# Mutating a minibinder against a bacterial winged helix protein

Target, a winged helix DNA-binding domain-containing protein: MVKTRPAFNPIVHPAHRLQICSFLAGVKEGEFRPLREELGVSDSVLSKQLRILEEAGYVALRKAPVAGKGRVRTWITLTRPGKRALESHIAALHRMTRGALPVA

Starting binder, 92 residues: GAQEEYSALVEEYLALSRRYNKAPKSVARAAIDLIEKVAKFIRRYEGSPEVSEEQLNRLKGKAIVLFRILLDIATPEQMEEALRVIQEQAAQ

This is the structural model for those sequences.
Amino acid sequence: MVKTRPAFNPIVHPAHRLQICSFLAGVKEGEFRPLREELGVSDSVLSKQLRILEEAGYVALRKAPVAGKGRVRTWITLTRPGKRALESHIAALHRMTRGALPVA
Amino acid sequence: GAQEEYSALVEEYLALSRRYNKAPKSVARAAIDLIEKVAKFIRRYEGSPEVSEEQLNRLKGKAIVLFRILLDIATPEQMEEALRVIQEQAAQ
């Protein structure tokens, strides 16, 4: 039995943060620039939203150098609490459409 | 084919997202239309070898975001239309 209980989450609910969490749920690990390009927002908008999610414990950021280059890339993952928060929030939205959203 | 159609949906979503960032209320009609297109695509290609499970899951995520955007900006009439469109695709 799937046990995702619907629960509204005010941290995940804002559109940009929902976009971020939904993107990250579809990959093992996201990179800042592809995520920004997917969302169509500025660097500052994405950074601010990621900080809010990180402070909530829903995403984790790590920096790692690019092999053979001096640059550092930022990798973002959805934490286990972040995944649970997203899933319960989606369940709440899904219930609002009487199960019609194409989510499962 | 399916990959060209997938890419077109993604491009439409990105354009809508940029428009939402600048003029939020302007995107309600486009969001309703895009939810319908995405739902039809998912229904048509679920289980098909032409589209990966990852691609379908990414579109499902986009449909959720589009509905979330409509919660902020849709008039009652637009929300009724969005729900009707979504429910019709699920009923097929």

Binder helix 1 faces target Ala15, His16, Gln19 and Glu38 to Gly40. Helix 3 crosses target His13, Leu18 and Ile90, and joins helix 4 in covering the target's stretch from Met96 to Pro102. All structures and outcomes here are computed, so real binding may differ.

Each variant is built on, and compared with, the incumbent, meaning the best design so far. Mutations are always in the binder.

## Around target His13 and Gln19

Y20A+R68P replaces Tyr20, which rests on target Ala15, and Arg68, which hydrogen bonds to the side chain and backbone of target His13 while touching Ala15 and Leu18. Predicted affinity decreases sharply, and the binder cannot be placed reliably. Proline probably distorts helix 3 besides removing those bonds, though losing the tyrosine may also matter.

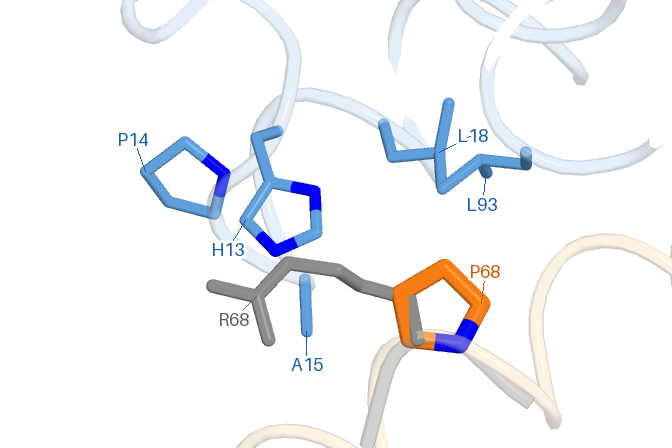
R68P beside target His13, Ala15 and Leu18, with the old side chain gray, the new one orange and target residues blue. Each close-up shows one of several predicted models, with close polar atoms joined by dashes; a bond that most other predictions lack is treated as absent in the text.

Y13F+I64M changes Tyr13, hydrogen bonded to target Gln19, and Ile64, which sits against target Ile90. Computed binding goes far down, leaving no trustworthy complex. Phenylalanine lacks the bonding hydroxyl and methionine is more flexible than isoleucine, so either could be responsible.

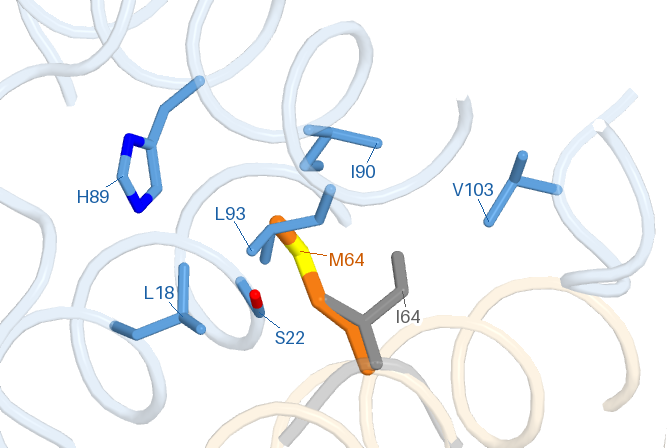
I64M, overlaid on the earlier design's pose, near target Leu18, Ile90 and Leu93.

G61K+V65L alters Gly61, which grazes target Ser22, and Val65, which contacts target Leu18 and Gln19. The pair is computed to be strongly unfavorable. Leu65 keeps both partners and Lys61 reaches target Ala104, but binder Gln87 loses its bond to target Thr97. The added bulk may shift the binder.

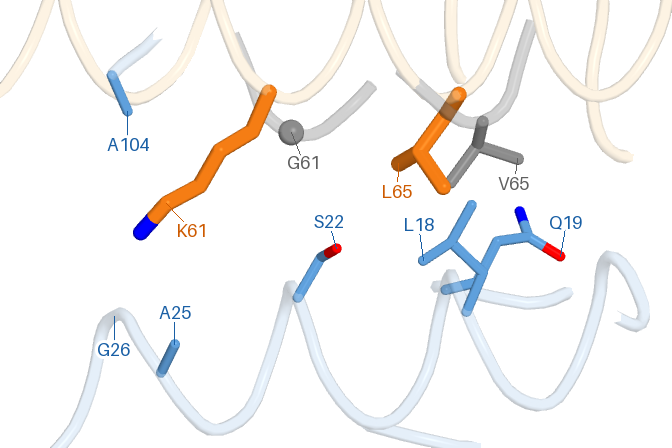
G61K+V65L with target Leu18, Gln19, Ser22 and Ala104.

R68M changes only the arginine bonded to target His13. Predicted affinity decreases steeply, with no dependable binding mode. Methionine is long but cannot donate side-chain hydrogen bonds, which suggests that packing alone is insufficient here.

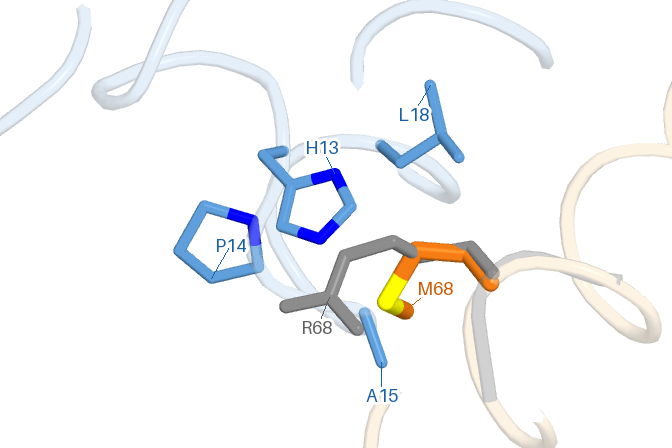
R68M near target His13, Ala15 and Leu18.

R68Y puts an aromatic ring in place of that same arginine. Computed binding again drops heavily, and the placement is uncertain. Tyrosine can hydrogen bond, but its rigid ring probably cannot aim the hydroxyl at target His13.

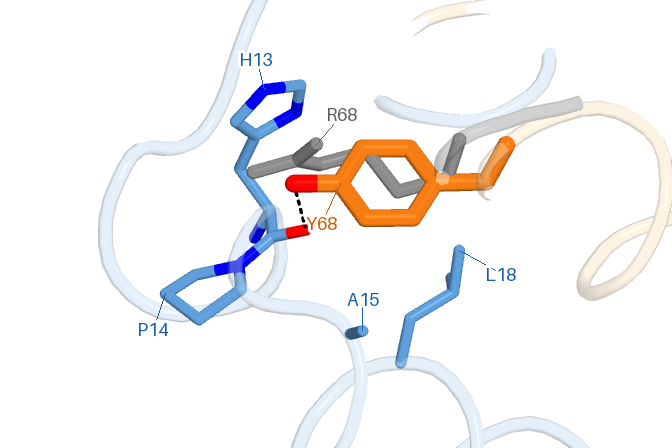
R68Y near target His13, Ala15 and Leu18.

## The rim and the target's C-terminal stretch

A63G removes a methyl group lying against target Pro102. Predicted affinity decreases. Gly63 has no lasting target contact, and its flexibility may also weaken helix 3.

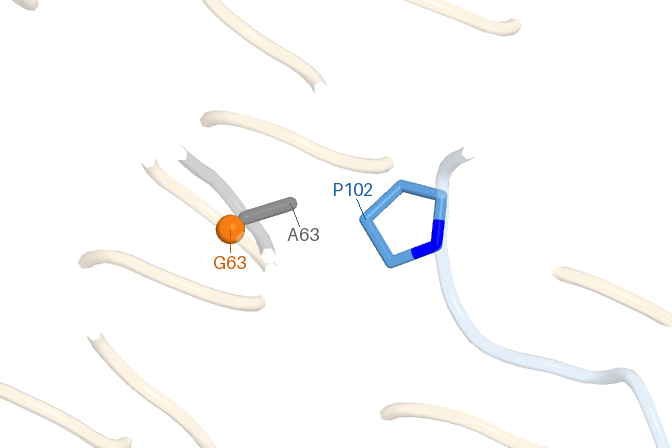
A63G opposite target Pro102.

E54A shortens Glu54, which only brushes target Gly26. Computed binding goes up, making this variant the incumbent. Ala54 makes no consistent contact, while binder Ile64 now touches target Leu101. The benefit looks indirect, perhaps reflecting alanine's preference for helices or the removal of a charge.

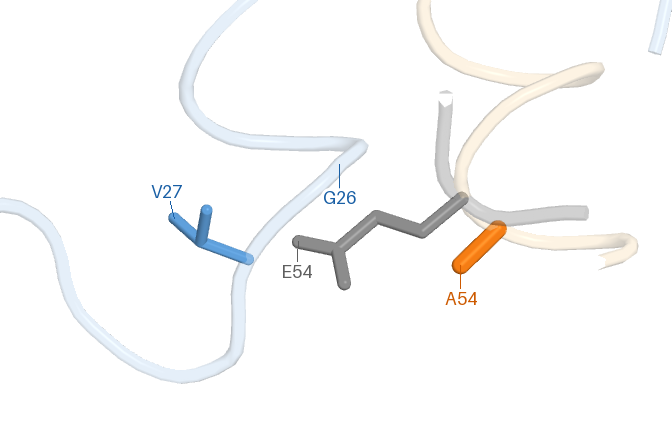
E54A near target Gly26 and Val27.

K60M+Q87M replaces two residues that bond to the target's backbone: Lys60 at Val103, where it also contacts Pro102, and Gln87 at Thr97, where it also contacts Ala100. Predicted affinity decreases greatly. Met87 finds target Arg98 and Leu101, but Met60 disengages and binder Ile42 loses target Pro102. One or both hydrogen bonds likely help hold the target's tail in place.

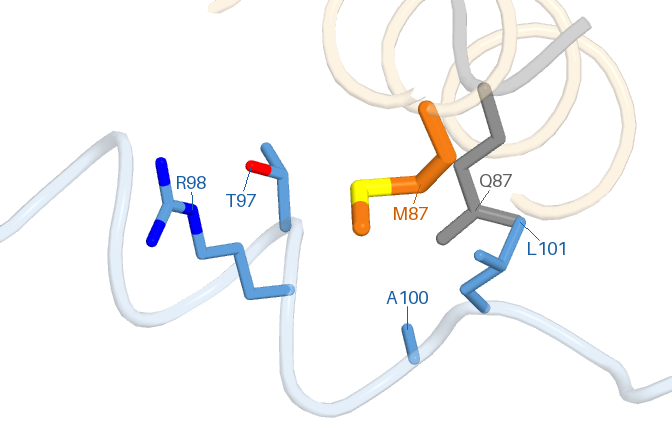
Q87M among target Thr97, Arg98, Ala100 and Leu101.

L71I moves the branch point of a side chain resting on target Met96. It is computed to be unfavorable. Ile71 still touches that methionine, as binder Phe67 now does, so the contacts don't explain the loss.

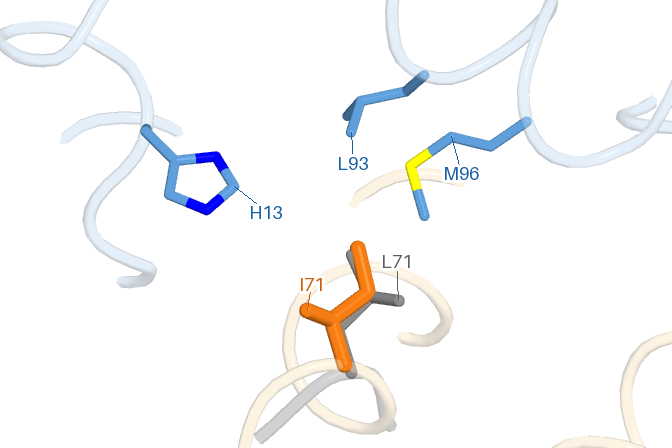
L71I with target His13, Leu93 and Met96.

## Between target Gln19 and Gly40

S17L replaces a serine bonded to target Gln19 and the backbone of Leu39. Computed binding goes down sharply. Leu17 merely leans on target Gln19, binder Tyr13 loses its bond to that glutamine, and binder Val65 loses target Leu18. A bulky, branched side chain seems to disturb its neighbors here.

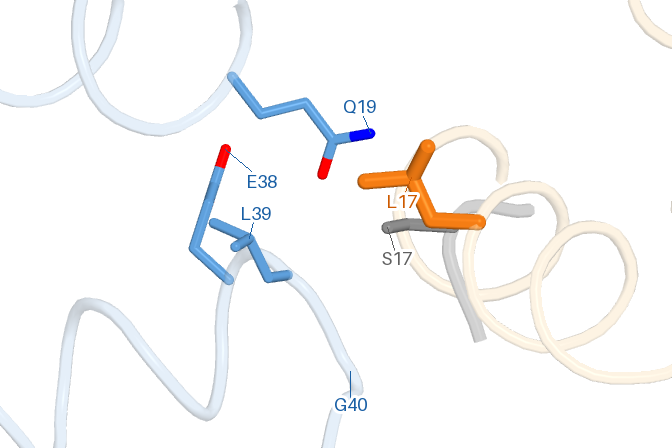
S17L facing target Gln19, Glu38 and Leu39.

R18H+V65T changes Arg18, in marginal contact with target Gly40, and the valine against target Leu18 and Gln19. The result is a large decrease in predicted affinity. His18 contacts target Gly40 and bonds to the backbone of Glu37, while Thr65 keeps only target Gln19. A hydroxyl probably suits target Leu18 less well than a methyl, although the two mutations aren't tested separately.

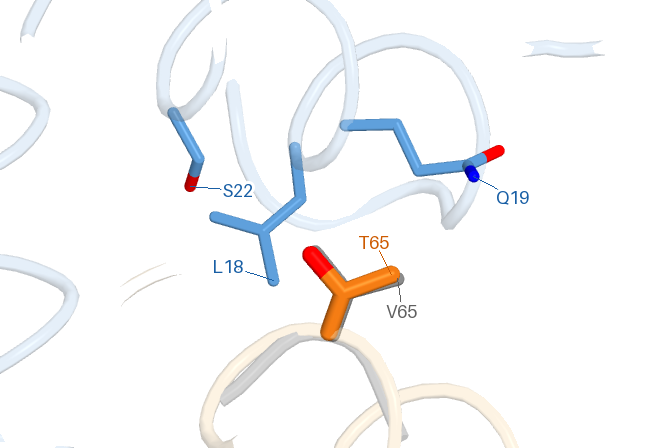
V65T with target Leu18, Gln19 and Ser22.

G61N+K62R replaces the glycine beside target Ser22 and the lysine salt-bridged to target Glu38. Predicted affinity increases, and both mutations join E54A in the incumbent. Asn61 nestles against target Ser22 and bonds to its backbone, while Arg62 preserves the salt bridge. Binder Asn57 and Phe67 pick up target Ala104 and Met96, respectively. The new hydrogen bond is a plausible cause, but arginine may contribute too.

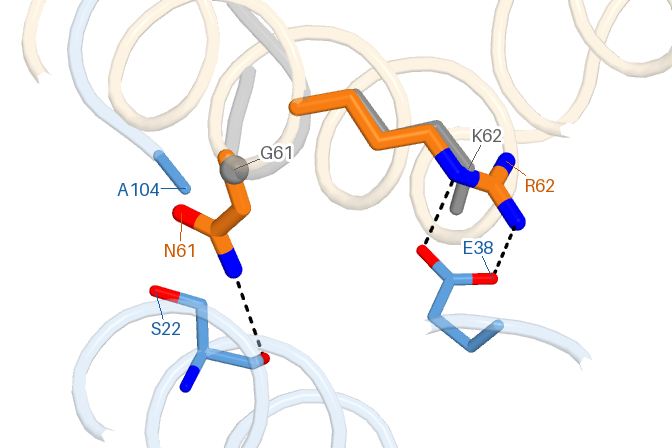
G61N+K62R with target Ser22, Glu38 and Ala104.

N21E puts a charge where Asn21 bonds to target His16 and the backbone of Leu39 and Gly40. Computed binding is about level, so the incumbent stays. Glu21 keeps the bond to target His16 and contacts Val41, while binder Tyr20 loses target Ala15. New packing may offset the missing backbone bonds.

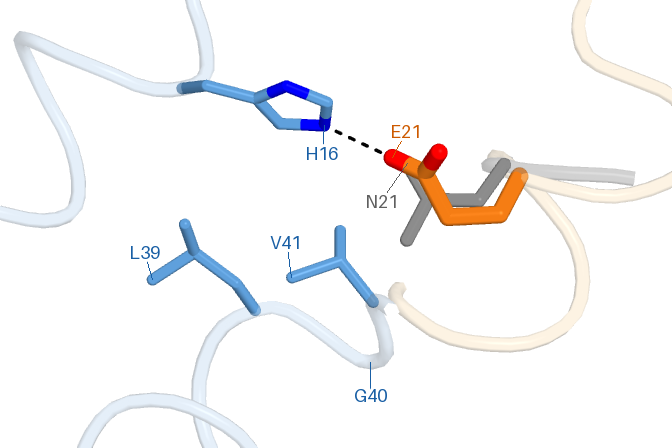
N21E beside target His16, Gly40 and Val41.

N21L+N57I makes that same position hydrophobic, along with Asn57, which touches target Ala104. The combination is computed to be unfavorable. Leu21 contacts target Val41 without any hydrogen bonds, and Ile57 hardly reaches target Ala104. Binder Ile64 and Phe67 also lose target Leu101 and Met96, respectively. The contrast with N21E suggests that the histidine bond matters, though N57I could share the blame.

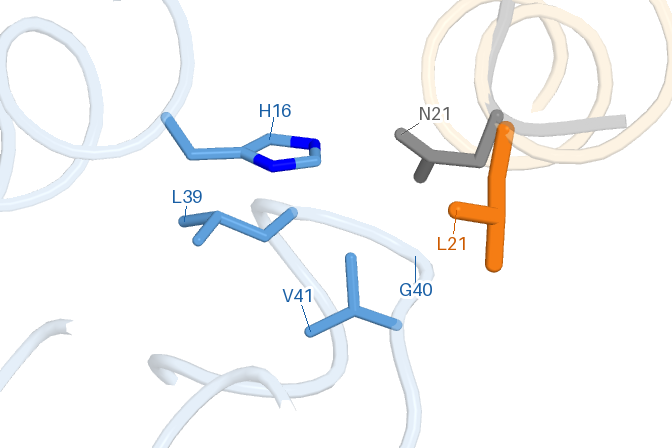
N21L beside target His16, Gly40 and Val41.

R62H replaces the arginine paired with target Glu38. Predicted affinity is essentially unchanged, and the incumbent keeps Arg62. His62 hydrogen bonds to the same glutamate, and binder Ser17 gains a bond to the backbone of target Leu39. A full salt bridge appears optional.

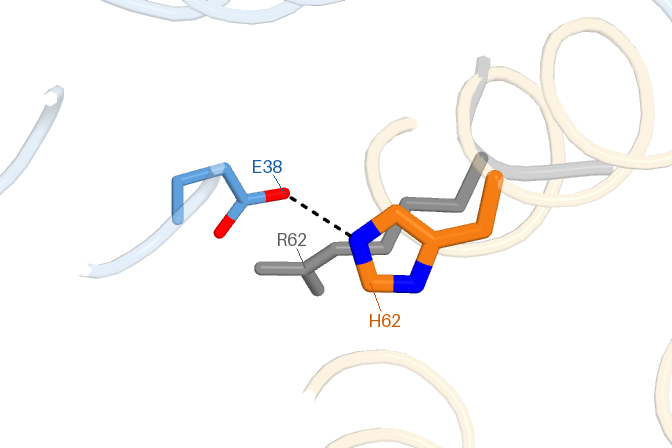
R62H opposite target Glu38.

## Across the target's helices

V27I+R68N changes Val27, which has no regular target partner, and the arginine spanning target His13, Ala15 and Leu18. Computed binding goes up, and this becomes the incumbent. Asn68 bonds to both the side chain and backbone of target His13, adds a bond to His89, and lies against Leu18 and Leu93. Binder Phe67 gains target Leu93, binder Ile69 covers target Ala15, and binder Ser17 bonds to the backbone of target Leu39.

Ile27 remains out of contact, so Asn68 is the likelier cause, though it isn't tested alone. Its compact amide seems to supply the polar geometry that proline, methionine and tyrosine cannot.

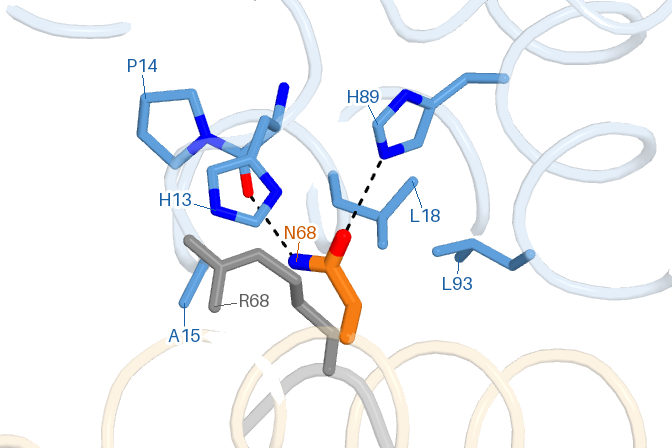
R68N among target His13, Leu18, His89 and Leu93.

S17M+I86L replaces the serine bonded to target Gln19 and Leu39, plus Ile86, which contacts target Thr97, Ala100 and Leu101. Predicted affinity holds roughly steady, and neither mutation is kept. Met17 only skims the serine's partners, and Leu86 loses target Ala100. Unless I86L compensates, the serine's bonds look dispensable, with flexible methionine perhaps avoiding the crowding suspected for S17L.

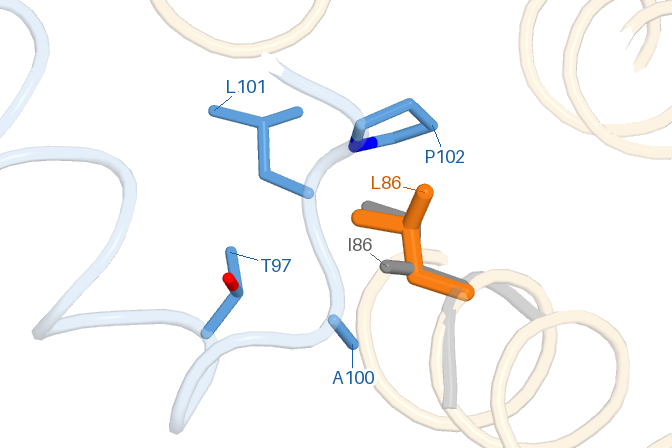
I86L with target Thr97, Ala100 and Leu101.

## The whole interface

The best design carries V27I+E54A+G61N+K62R+R68N. Its predicted binding is far better than the starting binder's, and its interface is modelled with confidence.

Final sequence: GAQEEYSALVEEYLALSRRYNKAPKSIARAAIDLIEKVAKFIRRYEGSPEVSEAQLNRLKNRAIVLFNILLDIATPEQMEEALRVIQEQAAQ

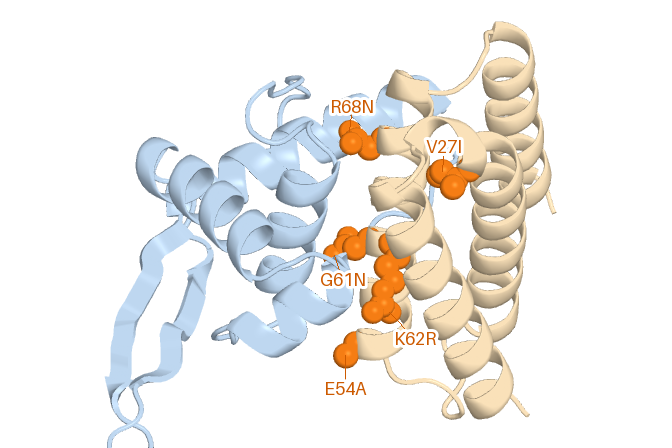
The final complex, with the target pale blue, the binder pale orange and side chains that differ from the start as orange spheres.

The predictions favor a helix 3 that mixes well-placed polar groups with hydrophobic packing. That means asparagine at binder position 68 for target His13 and His89, asparagine at 61 for target Ser22, and a cation or hydrogen bond donor at 62 for target Glu38. Around them, binder Ile64, Val65, Phe67 and Leu71 cover target Leu18, Ile90, Leu93, Met96 and Leu101.

On the flanks, they favor keeping Tyr13 for target Gln19, a polar residue at 21 for target His16, and Lys60, Gln87 and an aliphatic residue at 86 for the target's C-terminal stretch.

They disfavor methionine or tyrosine at binder position 68, leucine at 17, glycine at 63 and isoleucine at 71. Proline at 68, leucine or threonine at 65, lysine at 61 and nonpolar replacements at 13, 21, 60 or 87 also look risky, although that evidence comes only from paired mutations.